# Fitting a nanobody to a bacterial monooxygenase

How does one binder satisfy a surface that mixes oily side chains, polar side chains and exposed backbone? That is the problem at this site on an antibiotic biosynthesis monooxygenase from Bacteroidota. Its helices present leucine and alanine among glutamines and an aspartate, while a neighbouring strand offers backbone hydrogen bonds alongside isoleucine and valine. All structures and outcomes here are computed, and none has been confirmed by experiment.

Target sequence: MITVKVTYTVQPAFAQQNLENIRRFMKDFREMEGFQYAVYTSADGNTFTHISHHNDAAVQQRVLAVPSFLAFQQQRDASGLTGEPQIEVLHLADAVRPII

Starting nanobody: QVQLQESGGGLVQPGGSLRLSCAASGSVLSFFRSGWYRQAPGKQREQVATIASDDIKIYADSVKGRFTISRDNAKNTVYLQMNSLKPEDTAVYYCNALLRVNEDKMSYSWGQGTQVTVSS

Predicted structure:
Amino acid sequence: MITVKVTYTVQPAFAQQNLENIRRFMKDFREMEGFQYAVYTSADGNTFTHISHHNDAAVQQRVLAVPSFLAFQQQRDASGLTGEPQIEVLHLADAVRPII
Amino acid sequence: QVQLQESGGGLVQPGGSLRLSCAASGSVLSFFRSGWYRQAPGKQREQVATIASDDIKIYADSVKGRFTISRDNAKNTVYLQMNSLKPEDTAVYYCNALLRVNEDKMSYSWGQGTQVTVSS
């Protein structure tokens, strides 16, 4: 299982558009299997955290190749970010229940 | 932090060729995904070509058969060979990469862009 945490902040004027773009790629992700994907926001709505769990690297590559996800990244990166996204690879220590 | 530097853009006649390079600087363990995107004036940025760590390549329909993406892991560099160039290929070309930095960190970066102009 490959677990990734992505954290980034967008300009307030872009936050609504970012949510709409996320909803579009999440619609496409629901047609796919072998991973879990969740998006969280800060209280002000401007900082986003994406936490994903993939069965393996092949599933992760397939998720990252989804056209609606690539479109989300391009729009965020061109117009919205206040700084570079932070990307951490997390290593499962324990869980109360199976993640996937 | 990993930085991406594009080079190889310029002015070329229709039917000509260019080779774009994107060099990653900093600590790079491996390329997970990298690619080329382009943006023409007044248009949205579009995917041109991507290459995954397993060398699976994806091309936009408009460039299939004319453009080739490749990677040199020893030089931490991604290339785009552009053949049979058309005026419609005129754009700023951007490199994008998702890179493994170490066991705990990845880096996701864009280059600054390089201009490609195809005109008679």

Numbering is sequential along each chain and follows no antibody scheme. At the start, the binder's CDR1 loop meets target Q60, Q61, L64 and Q73, and CDR2 reaches Q61. CDR3 runs along target I87, V89 and H91 and also meets Q73 and D77. Framework residues contact target Q74, D77 and E84.

## 1. L to Y at position 98

Binder L98, in CDR3, grazes target L64 and I87. Mutating it to tyrosine is expected to lower affinity for the target.

The ring rests more fully against both residues, so added contact is not enough. A rigid aromatic side chain may fit this space less comfortably than leucine. The starting nanobody remains the best design so far.

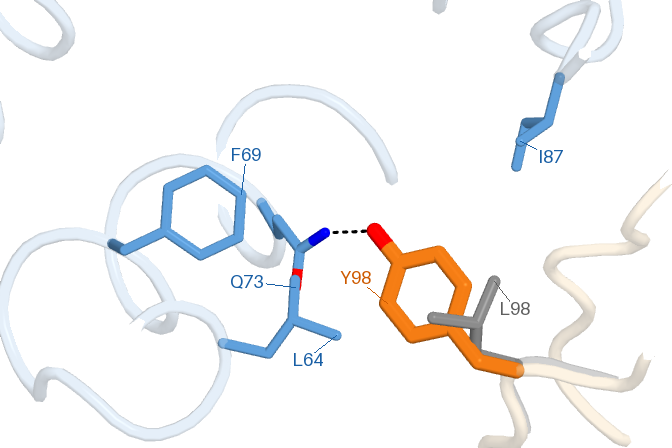
L to Y at binder position 98, with the old side chain gray, the new one orange, and target L64, F69, Q73 and I87 blue. In every panel, a dashed line is a polar contact in that particular model; the text counts only contacts that most of the models share.

## 2. Y to P at position 108

Binder Y108, in CDR3, lies against target Q73, D77 and I87 and hydrogen-bonds to D77. With proline here, the predicted interaction is greatly weakened.

The model finds no reliable bound arrangement. Proline removes the ring and hydroxyl while also constraining the backbone, and any of these changes could be responsible. Y108 stays.

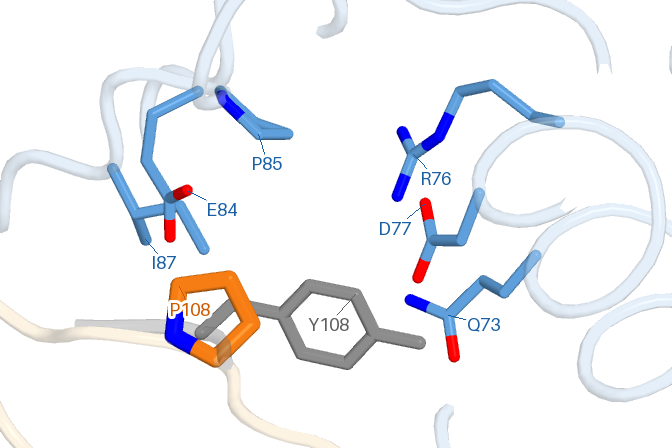
Y to P at binder position 108, with target Q73, R76, D77, E84, P85 and I87.

## 3. K to R at position 105

Binder K105, in CDR3, brushes target Q86, I87 and V89. The arginine variant's predicted grip is about as tight as before.

Arginine still skims I87 and V89, and the hydrogen bond from binder Q1 to target E84 disappears at no evident net cost. Exchanging positive side chains probably matters little where contact is so light. K105 is kept.

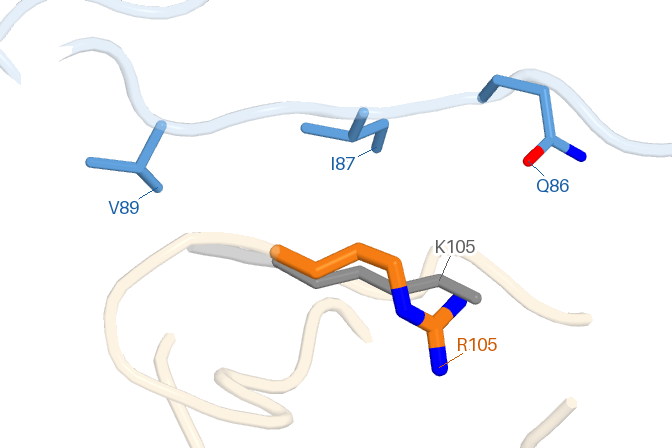
K to R at binder position 105, with target Q86, I87 and V89.

## 4. L to F at position 98

Phenylalanine now replaces binder L98, which lightly touches target L64 and I87. This variant should bind much less tightly than the best design so far.

No dependable placement on the target emerges. Together with tyrosine, this suggests that rings suit the position poorly, though the contacts do not explain why phenylalanine fares worse. L98 stays.

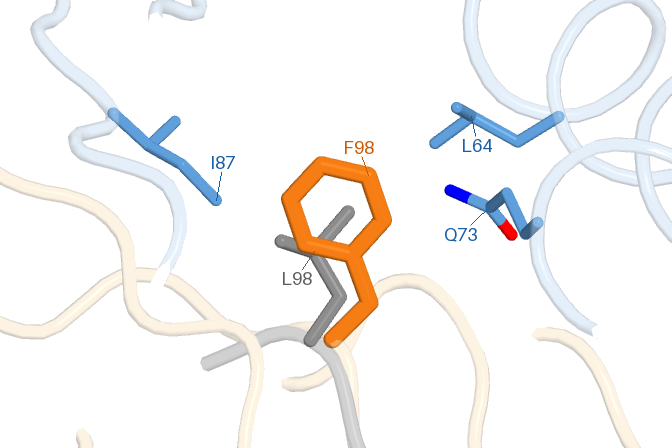
L to F at binder position 98, with target L64, Q73 and I87.

## 5. A to V at position 52

Binder A52, in CDR2, only just reaches target Q61. Mutating it to valine is expected to raise affinity greatly.

Valine nestles against target Q61 and A65. Nearby, binder R33 settles against target L64, binder T50 against L70, and binder I58 against A65. Hydrogen bonds to Q61 from the binder's F32 backbone and S53 are lost. The likely explanation is that valine's methyl groups fill space against the helix, and the snugger nonpolar fit outweighs those bonds. This variant becomes the best design so far.

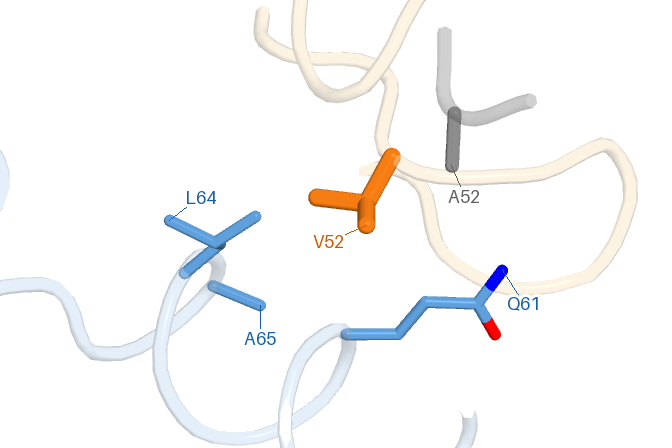
A to V at binder position 52, with target Q61, L64 and A65.

## 6. S to A at position 53

With V52 in place, binder S53 in CDR2 only brushes target Q61. In the alanine variant, the modelled interaction is preserved.

Alanine makes the same light contact. The serine hydroxyl has already lost its bond to Q61, which probably explains why removing it costs so little. With nothing gained, S53 stays.

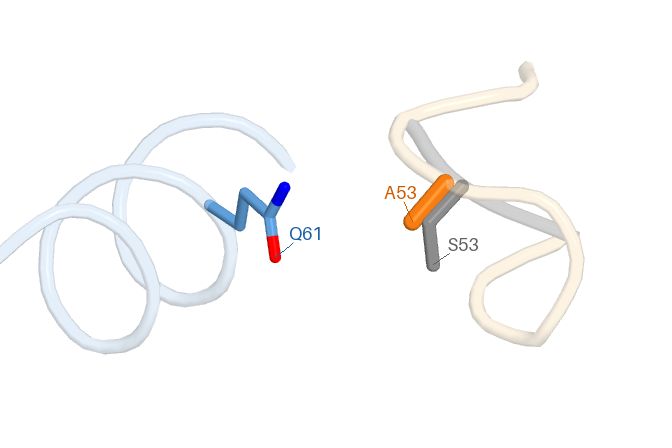
S to A at binder position 53, with target Q61.

## 7. I to Y at position 58

Binder I58, in CDR2, rests against target A65. The tyrosine variant's predicted grip is looser than before.

Tyrosine also sits against A65, so the contacts offer no clear explanation. An aliphatic side chain may simply match alanine's small methyl group better than a broad ring does. I58 is retained.

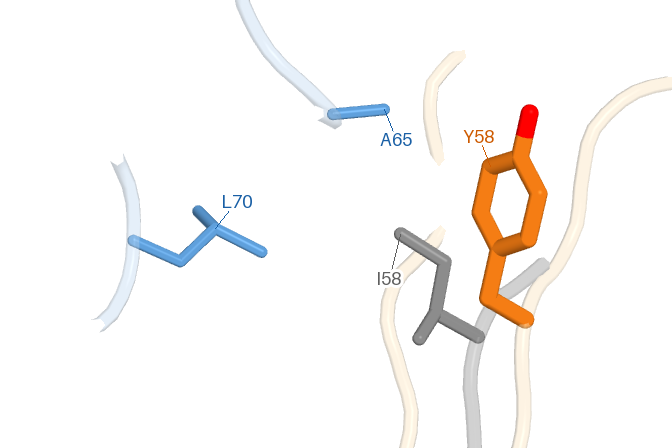
I to Y at binder position 58, with target A65 and L70.

## 8. L to K at position 98

In the best design so far, binder L98 sits against target L64. A lysine variant should bind far less tightly.

The model cannot settle on a trustworthy complex. Placing a charge beside a leucine would plausibly cost hydration with little compensation. Given the aromatic variants too, this position seems sensitive to both shape and polarity, and L98 stays.

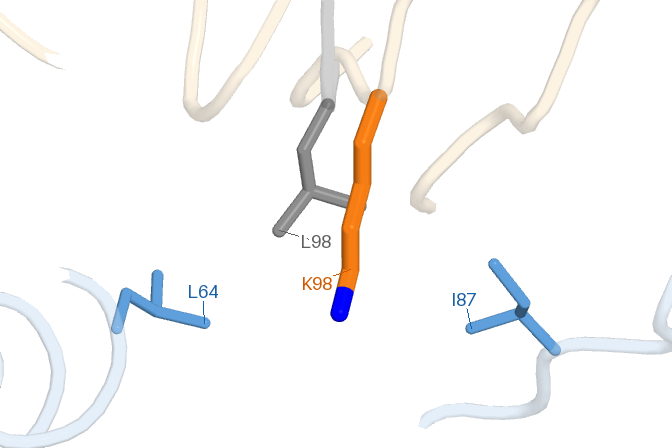
L to K at binder position 98, with target L64 and I87.

## 9. R to M at position 100

Binder R100, in CDR3, leans on target V89. Mutating it to methionine is expected to leave affinity essentially intact.

Methionine keeps that contact, and binder M106 gains one with target V4. Arginine's charge therefore seems dispensable, with a slender, flexible chain enough to cover V89. The mutation is not carried forward.

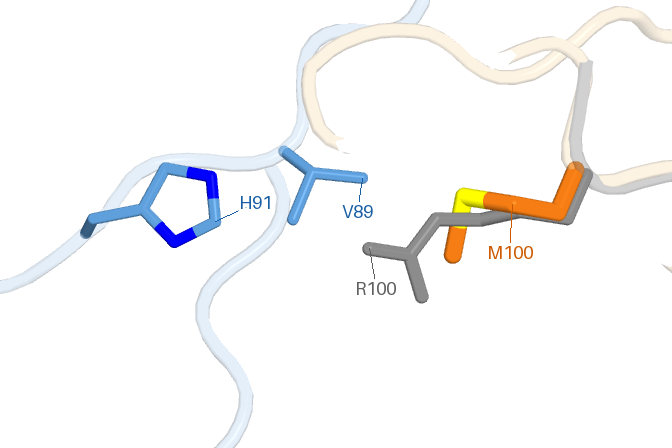
R to M at binder position 100, with target V89 and H91.

## 10. D to N at position 104

Binder D104, in CDR3, forms a backbone-to-backbone hydrogen bond with target V89 and also hydrogen-bonds to H91. In the asparagine variant, the computed interaction holds at about the same strength.

Both bonds survive. Asparagine has nearly the same shape and can still accept hydrogen bonds, so the negative charge appears unnecessary. D104 remains.

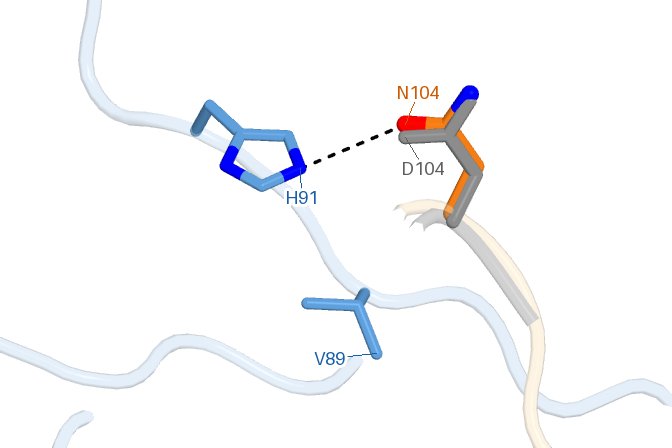
D to N at binder position 104, with target V89 and H91.

## 11. T to V at position 50

Binder T50, in CDR2, lies against target L70. The valine variant's predicted grip is tighter than before.

Valine actually touches L70 more lightly, so extra contact does not explain the gain. It replaces threonine's hydroxyl with a methyl group, perhaps avoiding the cost of shielding a polar group from water beside leucine. The best design so far now carries V50 and V52.

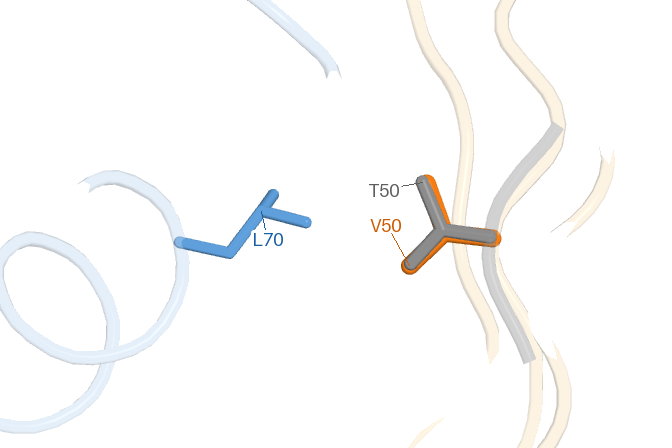
T to V at binder position 50, with target L70.

## 12. V to S at position 52

Binder V52 fits against target Q61, L64 and A65. A serine variant should bind much less tightly than the best design so far.

Serine retains only a glancing contact with Q61. The binder's F32 backbone and S53 regain their hydrogen bonds to Q61, and binder Y108 rests against target Q73. This resembles the arrangement with A52, suggesting that those bonds cannot make up for an underfilled nonpolar patch. V52 stays.

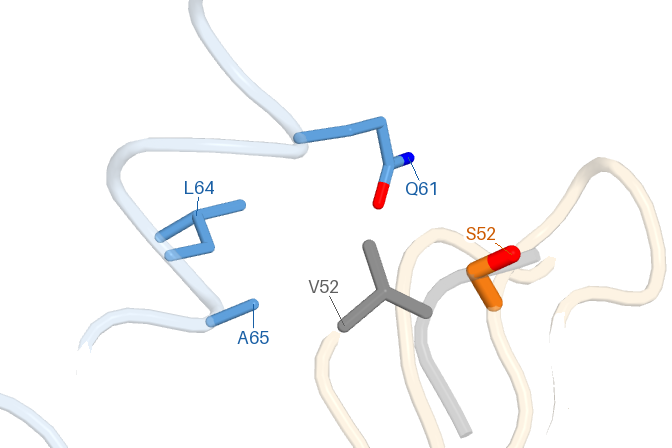
V to S at binder position 52, with target Q61, L64 and A65.

## 13. I to L at position 58

Leucine replaces binder I58, the CDR2 residue resting on target A65. This mutation is expected to leave affinity about where it is.

Leucine skims both A65 and L70. Set beside the tyrosine variant, this suggests that a medium-sized aliphatic side chain suits the position, whatever its branching. I58 is kept.

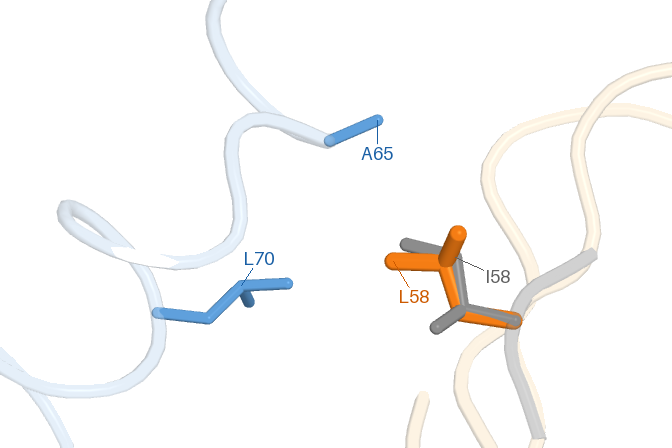
I to L at binder position 58, with target A65 and L70.

## 14. I to T at position 56

Binder I56, in CDR2, grazes target Q61 and A65. In the threonine variant, the predicted interaction is weakened.

Threonine makes no persistent contact with the target. Binder V52 also loses its close fit against Q61, while binder S53 hydrogen-bonds to that glutamine. Isoleucine may help hold CDR2 in position, which would make it more important than its light contacts imply. I56 stays.

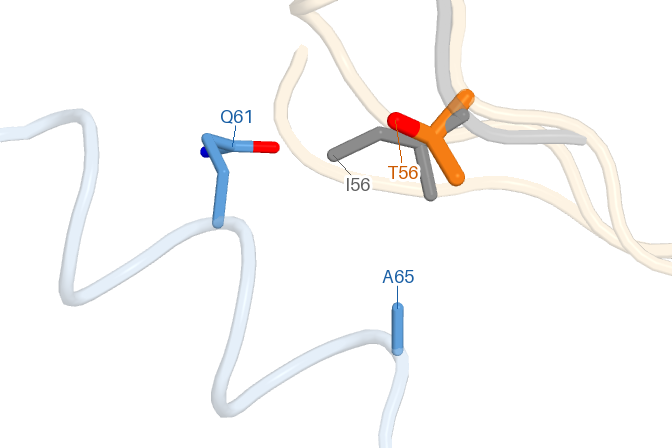
I to T at binder position 56, with target Q61 and A65.

## 15. E to D at position 103

Binder E103, in CDR3, makes a backbone hydrogen bond with target H91. The aspartate variant's modelled grip is no tighter or looser than before.

The bond persists, probably because shortening a side chain leaves the main chain available. E103 is retained.

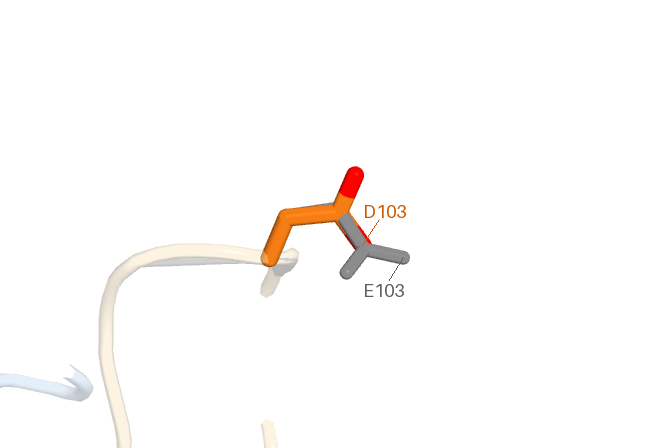
E to D at binder position 103, with no target residue close enough to be drawn.

## 16. V to T at position 52

Threonine replaces binder V52, which sits against target Q61, L64 and A65. This variant should bind less tightly than the best design so far.

Threonine only brushes Q61 and A65, while binder S53 hydrogen-bonds to Q61 and binder D54 moves against it. Threonine has valine's branched shape but carries a hydroxyl. Its cost is smaller than serine's, suggesting that both bulk and nonpolar character count here. V52 stays.

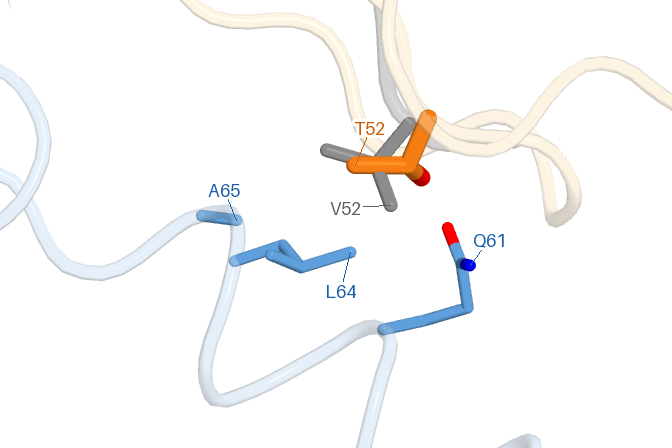
V to T at binder position 52, with target Q61, L64 and A65.

## 17. R to W at position 100

Binder R100 lies against target V89. Mutating it to tryptophan is expected to lower affinity sharply.

Tryptophan still contacts V89, and binder F32 gains contact with target Q61. However, CDR3 loses the backbone hydrogen bonds linking binder E103, D104 and M106 to target H91, V89 and I87, respectively. Since methionine is tolerated, the likely problem is a bulky, rigid ring displacing the loop from the strand. R100 is kept.

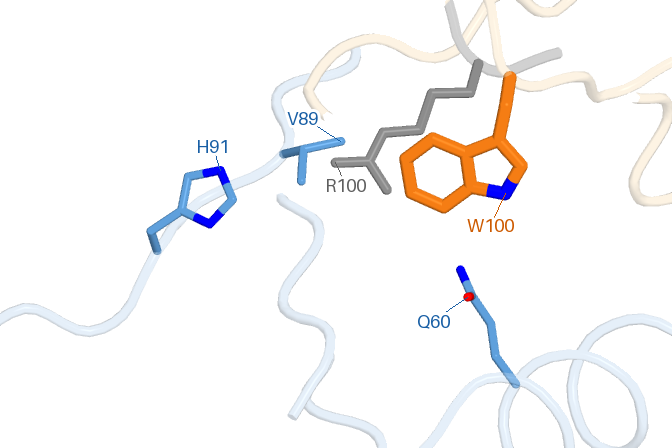
R to W at binder position 100, with target Q60, V89 and H91.

## The resulting design

The best design overall carries two mutations, A to V at position 52 and T to V at position 50. Its interface is modelled with confidence, and it is predicted to bind far more tightly than the starting nanobody.

Final nanobody: QVQLQESGGGLVQPGGSLRLSCAASGSVLSFFRSGWYRQAPGKQREQVAVIVSDDIKIYADSVKGRFTISRDNAKNTVYLQMNSLKPEDTAVYYCNALLRVNEDKMSYSWGQGTQVTVSS

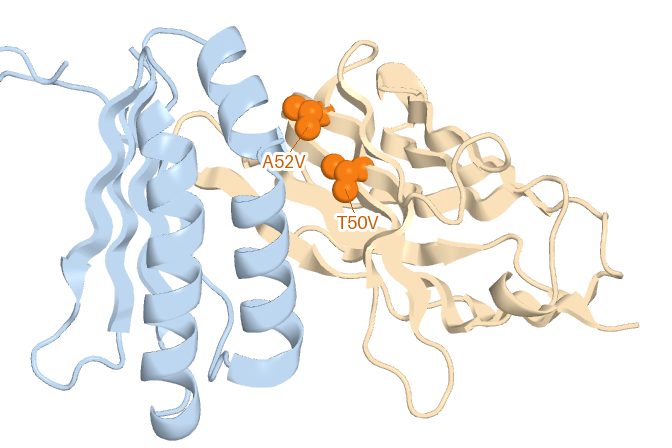
The final complex, with the target pale blue, the binder pale orange, and the side chains changed at binder positions 50 and 52 as orange spheres.

## What this target wants from a binder

Against target Q61, L64, A65 and L70, the predictions favor compact aliphatic side chains: valine at binder positions 50 and 52, isoleucine at 56, isoleucine or leucine at 58, and leucine at 98. They disfavor serine or threonine at 52, threonine at 56, tyrosine at 58, and rings or lysine at 98. Hydrogen bonds to target Q61 appear less valuable than a close nonpolar fit.

Along target I87, V89 and H91, the predictions favor preserving the backbone hydrogen bonds of binder positions 103, 104 and 106. Conservative swaps at 103, 104 and 105 are tolerated. Position 100 suits a flexible arginine or methionine, and tryptophan is best avoided.

Binder Y108 and W110 both rest against and hydrogen-bond to target D77, and proline at 108 is strongly disfavored. Binder F32, R33, Y37 and R45 complete the contact with the helices, although they, like M106 and W110, are never mutated here. Throughout, the predictions favor filling the space beside the helices without crowding it, while keeping CDR3 paired with the strand.